The binder covers a mixed surface on ADP-ribosyl-(dinitrogen reductase) hydrolase from Acinetobacter. Strands and a neighboring helix of the target supply a patch of aromatic and aliphatic side chains, bordered by loops rich in aspartate and proline. The binder, a 91-residue minibinder, lays its first helix across this patch and meets the loops with its second.

Target sequence: MTCDEPDLEFHFSTQILQKLDEKHGVTIEEVYEAFDNSDGRTLIDTREKHKSNPPTEWFISQTRKGRSLKICYVFDPDTNTIFVKTAYEPNQEEVRIFNKYA

Starting binder sequence: NEERRRRRRRLIFYMYLILRYNENTGLTPEHAIRALRYILKNAEDNEDTREARRQLRRILRAVENGEGDFDDLVRALMATIRRLIEILLRQ

This is the structural model for those sequences.
Amino acid sequence: MTCDEPDLEFHFSTQILQKLDEKHGVTIEEVYEAFDNSDGRTLIDTREKHKSNPPTEWFISQTRKGRSLKICYVFDPDTNTIFVKTAYEPNQEEVRIFNKYA
Amino acid sequence: NEERRRRRRRLIFYMYLILRYNENTGLTPEHAIRALRYILKNAEDNEDTREARRQLRRILRAVENGEGDFDDLVRALMATIRRLIEILLRQ
């Protein structure tokens, strides 16, 4: 039996794993590195706030080798799970928005 | 030491998740218990964190037992989380 104590889980669906690999060329290890390097600042994705509850949040961080990644996820406190929705290299506008508003 | 730093960063990230979730939606007693248990499991016990960890344990007991005003307990939890983040960032 796995531990019953709460832990923080990361969930990647099969479709998300395929998208990260094939469309964005992002590995799960890079996603974990970006999360570990984050200072905790995020923004809510306002374009999808009507479609998700809890809302999608996103941040920009760097992998260990310095690759900038935008990570989009939903946090579920009922299960302490981060459901990763996408990860890719941000464009300049996304970086500007994150630096200004996050 | 690298794993310790990683665990600390992940704990800080989690604590910000809880702060934002409470601000945007509000915690249930079950959310609060899960968060308190996670934070207590992952916040290293040392002289800097001891007081904050003691307060977290007090809050956890109160929520588990249905004692006190839950809104007041959540406010105390949020304040303690903010203090703990500050402590951990200094390390």

Every structure and binding effect described here is predicted by computation, not measured. Each candidate makes one substitution in the baseline, the best design so far, which at first is the starting sequence.

## Candidate 1: Y14→F

Y14→F, in the binder's first helix, ranks worse than the baseline. Phenylalanine still rests against target L8, F75 and N80, but it lacks the hydroxyl through which tyrosine hydrogen-bonds to N80. Since the packing partners are unchanged, that missing bond is the likely cost.

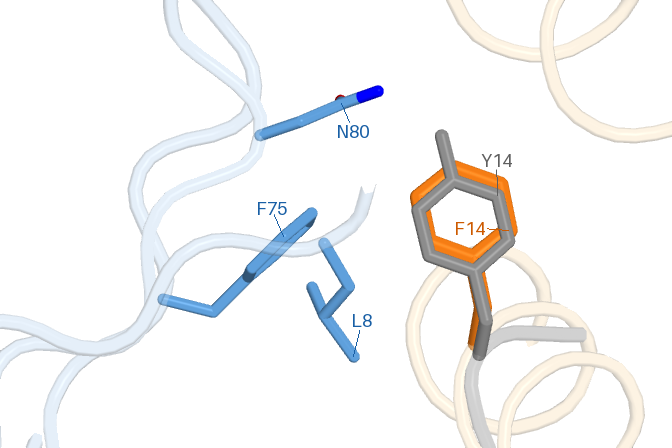
Y14→F beside target L8, F75 and N80, with the old side chain in gray, the new one in orange and target residues in blue. Throughout, dashed lines are the polar contacts of just the one model drawn; the description keeps to bonds found in a majority of the models.

## Candidate 2: I18→Y

One helical turn further on, I18→Y underperforms severely in silico. Isoleucine touches target F75, and tyrosine extends to P77 as well. Contacts shift elsewhere: binder R34 gains a salt bridge to target E5, for instance, while binder Y14 loses target F75 and binder R10 loses target F10. The larger ring may unsettle the surrounding fit.

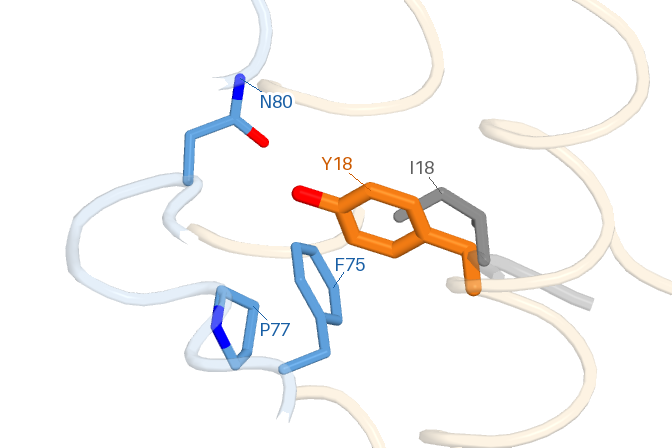
I18→Y with target F75, P77 and N80.

## Candidate 3: L17→P

L17→P is computed to be highly unfavorable. Leucine sits in the hydrophobic patch, against target Y73, F75 and I82, whereas the proline variant cannot be placed reliably. Proline lacks the backbone amide hydrogen that a helix needs, so it probably distorts the first helix as well as removing leucine's packing.

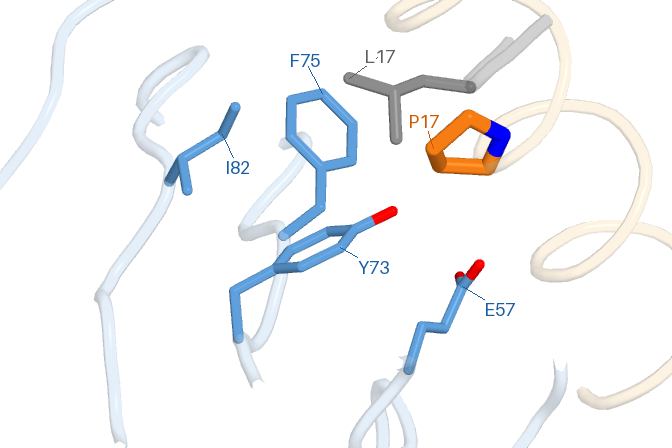
L17→P near target Y73, F75 and I82.

## Candidate 4: R9→F

With R9→F, the design is expected to be a weaker binder. This first-helix arginine only grazes target D36, N37 and S38, and phenylalanine is similarly peripheral. Binder R6 now lies near target R64, a possible source of charge repulsion, but the contacts at position 9 itself explain little.

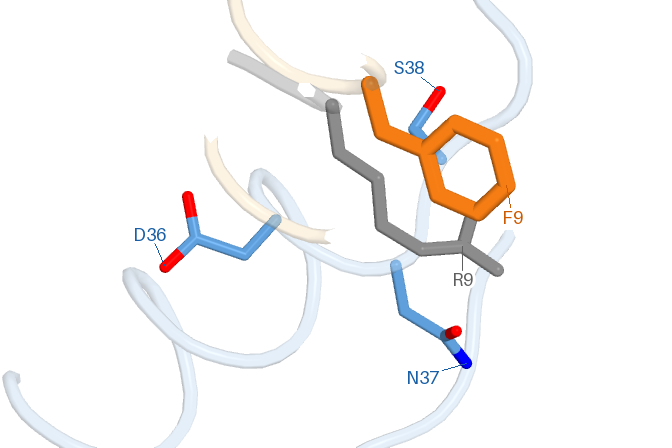
R9→F alongside target D36, N37 and S38.

## Candidate 5: H31→F

In the second helix, H31→F ranks worse. Histidine lies against target P77 and D78 and hydrogen-bonds to the latter. Phenylalanine contacts F75 and P77 instead, while binder L17 and I18 lose their contacts with target Y73 and F75, respectively. Added nonpolar surface appears to be a poor exchange for the bond and the neighboring packing.

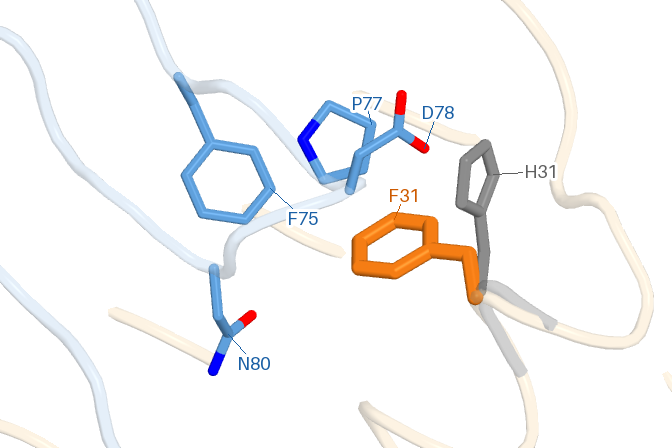
H31→F with target F75, P77 and D78.

## Candidate 6: R34→Y

R34→Y, also in the second helix, underperforms in silico. Arginine contacts target D78 and N80 and donates a hydrogen bond to the D78 backbone. Tyrosine keeps N80 but turns to P6 and bonds to the backbone of D7. Binder H31 also stops packing against D78, suggesting that the new contacts do not repay a looser hold on this acidic loop.

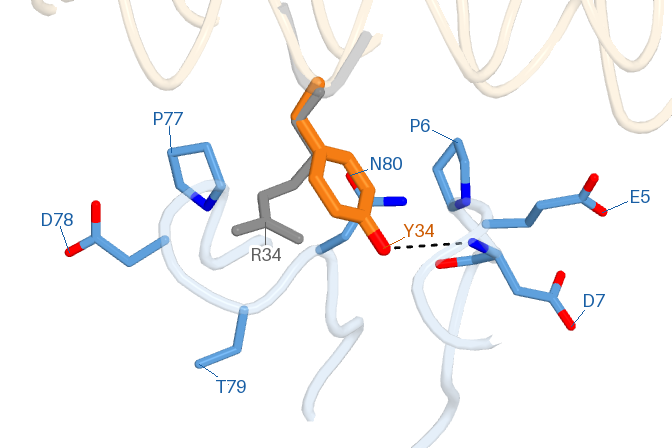
R34→Y among target P6, D7, D78 and N80.

## Candidate 7: F13→W

The first-helix substitution F13→W ranks far worse than the baseline. Phenylalanine nestles among target F35, S38, G40, F59 and Y73. Tryptophan retains only F35 of these, adding L8 and a hydrogen bond to the F35 backbone, and binder R10 loses target F10. The indole may be too bulky to seat well here.

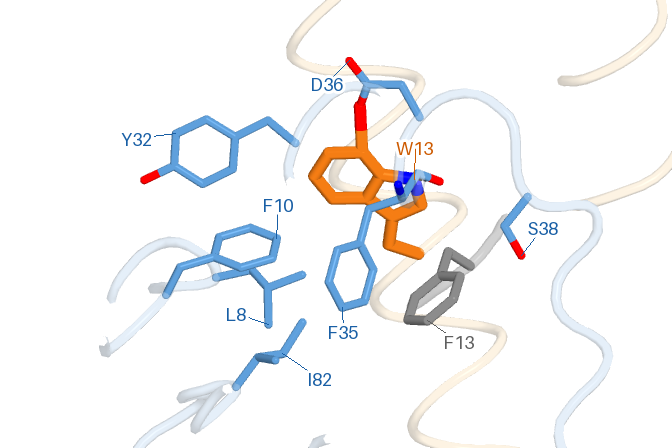
F13→W near target L8, F10, F35 and S38.

## Candidate 8: Y21→W

A much weaker binder is expected from Y21→W. Both rings, late in the first helix, lie against target P54 and P77, as aromatic side chains often do with proline. The unchanged contacts do not explain so large a penalty.

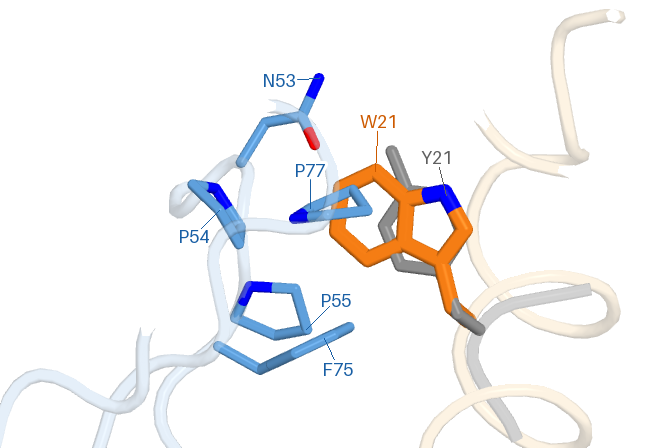
Y21→W beside target P54, P55 and P77.

## Candidate 9: Y14→T

Y14→T is computed to be strongly unfavorable. No dependable bound arrangement emerges for this variant. Threonine has a hydroxyl, but is probably too short to reproduce either tyrosine's bond to target N80 or its packing against L8 and F75. The milder loss with phenylalanine suggests that the ring matters in its own right.

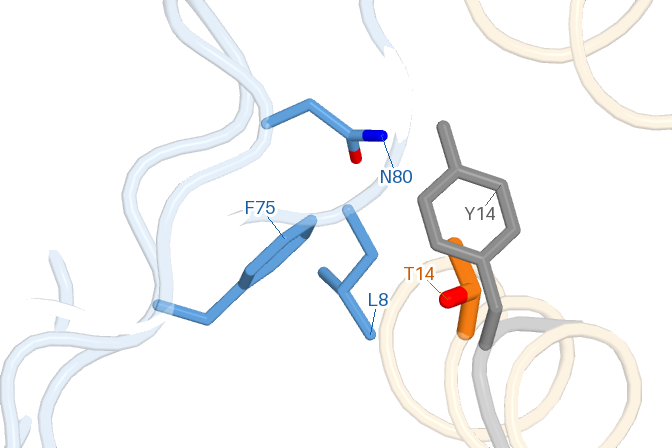
Y14→T with target L8, F75 and N80.

## Candidate 10: R20→G

R20→G underperforms by a wide margin in silico. From the first helix, arginine forms a salt bridge with target E57 and hydrogen-bonds to T42, Y73 and the G40 backbone. Glycine makes no persistent contact with the target. The penalty plausibly combines the loss of this polar network with glycine's low helix propensity.

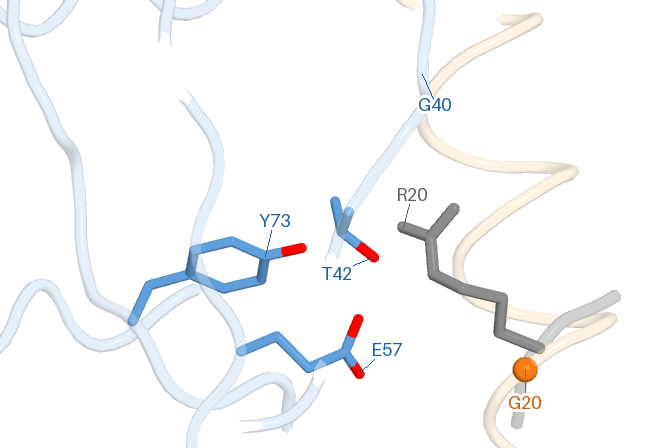
R20→G facing target G40, T42, E57 and Y73.

## Candidate 11: Y38→R

On the second helix, Y38→R ranks far worse. Tyrosine covers P6, D7 and L8 in the target's N-terminal loop. Arginine gains a salt bridge to D7 and keeps L8, but gives up P6. A broad ring seems to suit this loop better than a flexible charged chain, even one with an acidic partner.

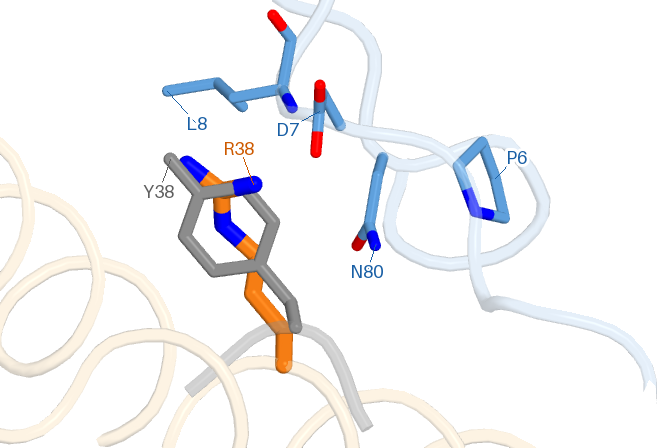
Y38→R against target P6, D7 and L8.

## Candidate 12: R10→H

The design carrying R10→H is expected to be a far weaker binder. This first-helix arginine reaches target L8 and F10 while pairing its charge with D36. Histidine touches and hydrogen-bonds to D36 alone. Shorter and mostly neutral, it apparently replaces neither the salt bridge nor the nonpolar contact.

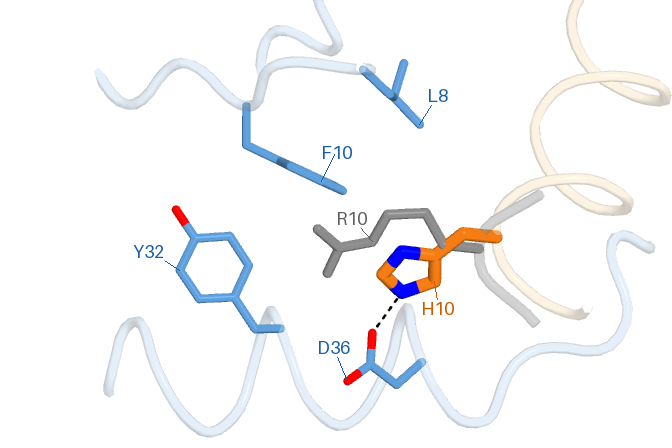
R10→H with target L8, F10 and D36.

## Candidate 13: H31→Q

H31→Q outperforms the starting design in silico and becomes the baseline. Like histidine, glutamine contacts target P77 and D78 and supplies the hydrogen bond to D78 that phenylalanine cannot. Binder R9 also gains a bond to the backbone of target D36, but this appears in several losing candidates too. The flexible amide may offer better geometry, although the contacts alone do not establish why it helps.

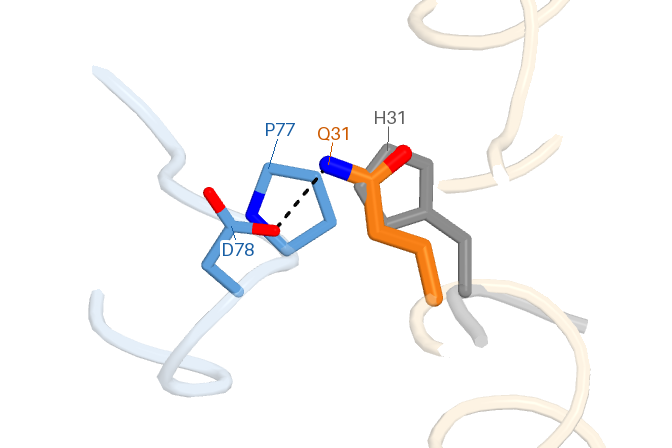
H31→Q beside target P77 and D78.

## Candidate 14: Y14→F

With Q31 now in place, Y14→F again ranks worse. The ring keeps target L8, F75 and N80 as neighbors, and the hydrogen bond to N80 disappears. The same result in a second background strengthens the inference that the hydroxyl is useful.

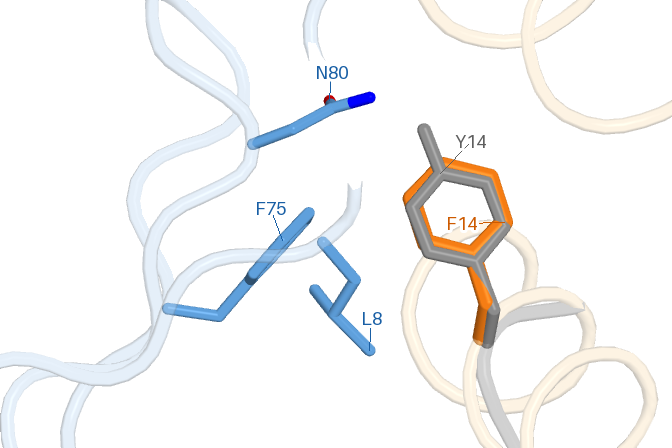
Y14→F surrounded by target L8, F75 and N80.

## Candidate 15: R20→N

R20→N is computed to be unfavorable. Asparagine hydrogen-bonds to target T42 and E57, but forfeits the salt bridge and the bonds to Y73 and the G40 backbone. Binder F13 picks up target I82. Retaining part of the polar network may be why the penalty is smaller than that seen with glycine.

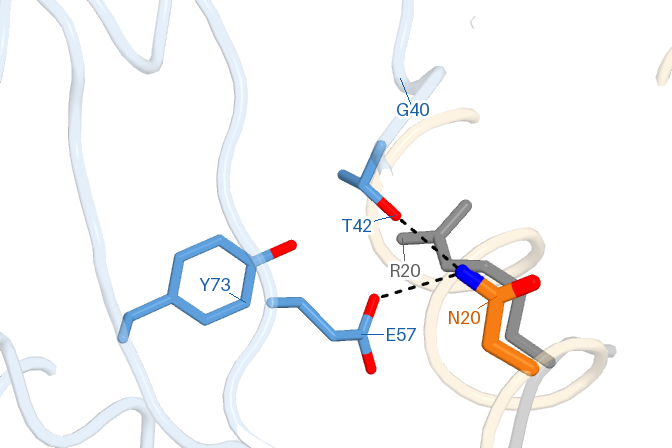
R20→N near target G40, T42, E57 and Y73.

## Candidate 16: F13→L

F13→L ranks better and joins Q31 in the baseline. Leucine touches only target L8 and F35, leaving S38, G40, F59 and Y73. Nearby, binder Y16 gains packing and a backbone hydrogen bond at target D39, and binder L17 reaches target L8, although binder R6, R9 and R10 each give up some contact. Tryptophan has the same packing partners as leucine yet fares much worse, so the benefit may come from a smaller side chain letting the helix settle differently.

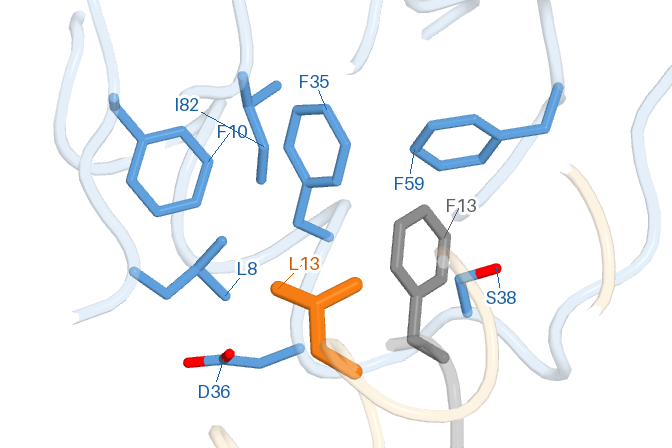
F13→L among target L8, F35, S38 and F59.

## Candidate 17: Y21→M

Against this baseline, Y21→M underperforms in silico. Methionine keeps target P77 but no longer reaches P54, and binder Y14 loses its packing against target L8, F75 and N80. By spanning the prolines, tyrosine may help to position a longer stretch of the first helix.

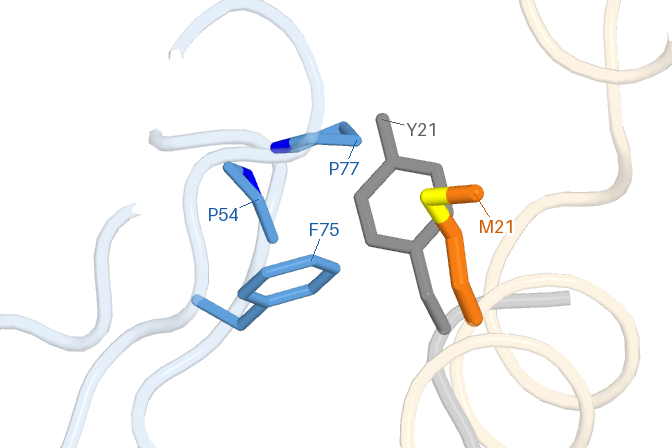
Y21→M with target P54, F75 and P77.

## Candidate 18: R20→N

Repeated in the L13 background, R20→N ranks about level with the baseline, which keeps arginine. Here arginine bonds to target T42 and pairs with E57, but already lacks its earlier bonds to G40 and Y73. Asparagine bonds to the G40 backbone instead, while binder Y21 gains target F75 and binder R37 loses a salt bridge to target E5. Arginine may contribute less in this setting, making it cheaper to replace.

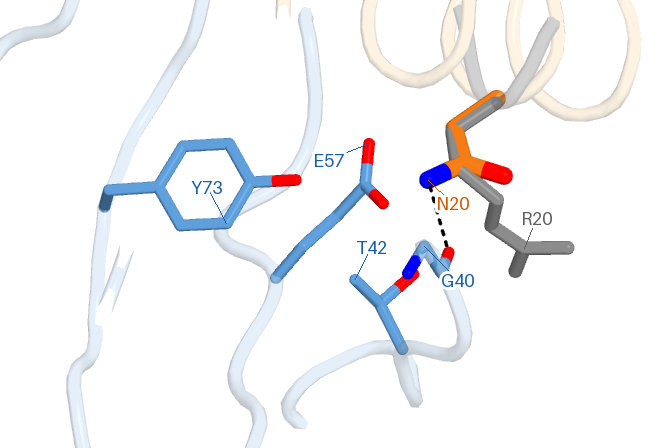
R20→N opposite target G40, T42, E57 and Y73.

## Candidate 19: L13→I

L13→I is computed to be roughly neutral, and leucine stays. Both isomers contact target L8 and F35, and binder R9 regains its bond to the backbone of target D36 without evident benefit. Moderate size and nonpolar character seem to count for more here than where the side chain branches.

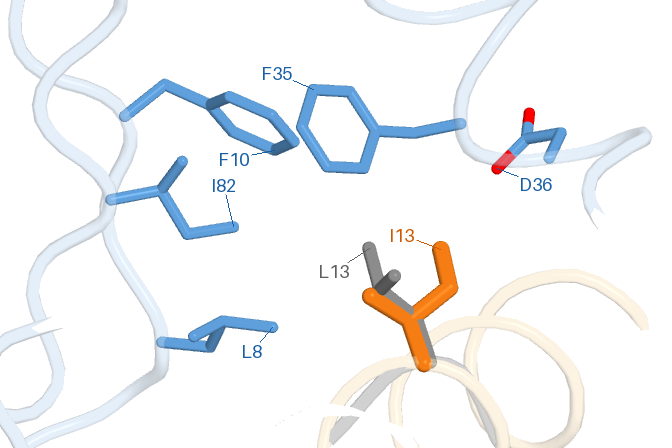
L13→I beside target L8, F35 and I82.

## The final design and the target's preferences

The best design is candidate 16, which carries H31→Q and F13→L. It ranks far better than the starting design, and its interface is predicted with confidence.

Final binder sequence: NEERRRRRRRLILYMYLILRYNENTGLTPEQAIRALRYILKNAEDNEDTREARRQLRRILRAVENGEGDFDDLVRALMATIRRLIEILLRQ

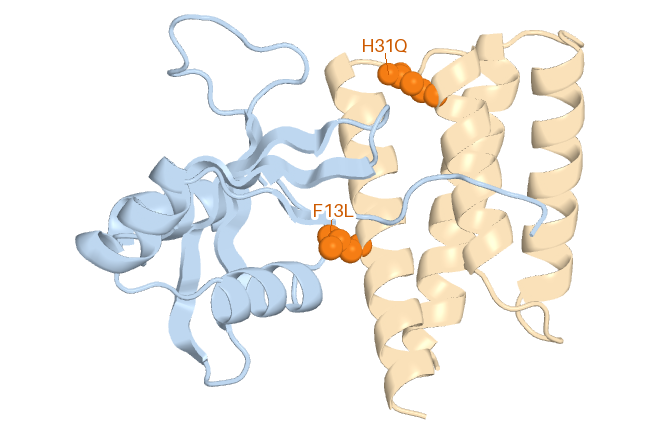
The final complex, with the target in pale blue, the binder in pale orange and the side chains changed by F13→L and H31→Q as orange spheres.

The predictions favor a first helix that fits closely over target L8, F35, Y73, F75 and I82. On the binder, this means a medium-sized aliphatic residue at position 13, leucine at 17 and isoleucine at 18. Tyrosine is preferred at 14, where it both packs and bonds to target N80, and at 21, where it spans target P54 and P77.

Around this core, the predictions favor polar partners for the target's acidic residues: arginine at binder position 10 for D36, and glutamine at 31 and arginine at 34 for D78. Position 20 suits a hydrogen-bonding side chain, either arginine or, once L13 is present, asparagine. At 38, tyrosine is preferred over arginine despite the acidic loop nearby.

The substitutions computed to be most harmful add bulky rings at 13, 18 or 21, put proline at 17 or glycine at 20, remove the ring at 14 or 38, or shorten R10 to histidine. A new hydrogen bond or salt bridge does not by itself predict stronger binding, particularly when existing packing is lost to make it.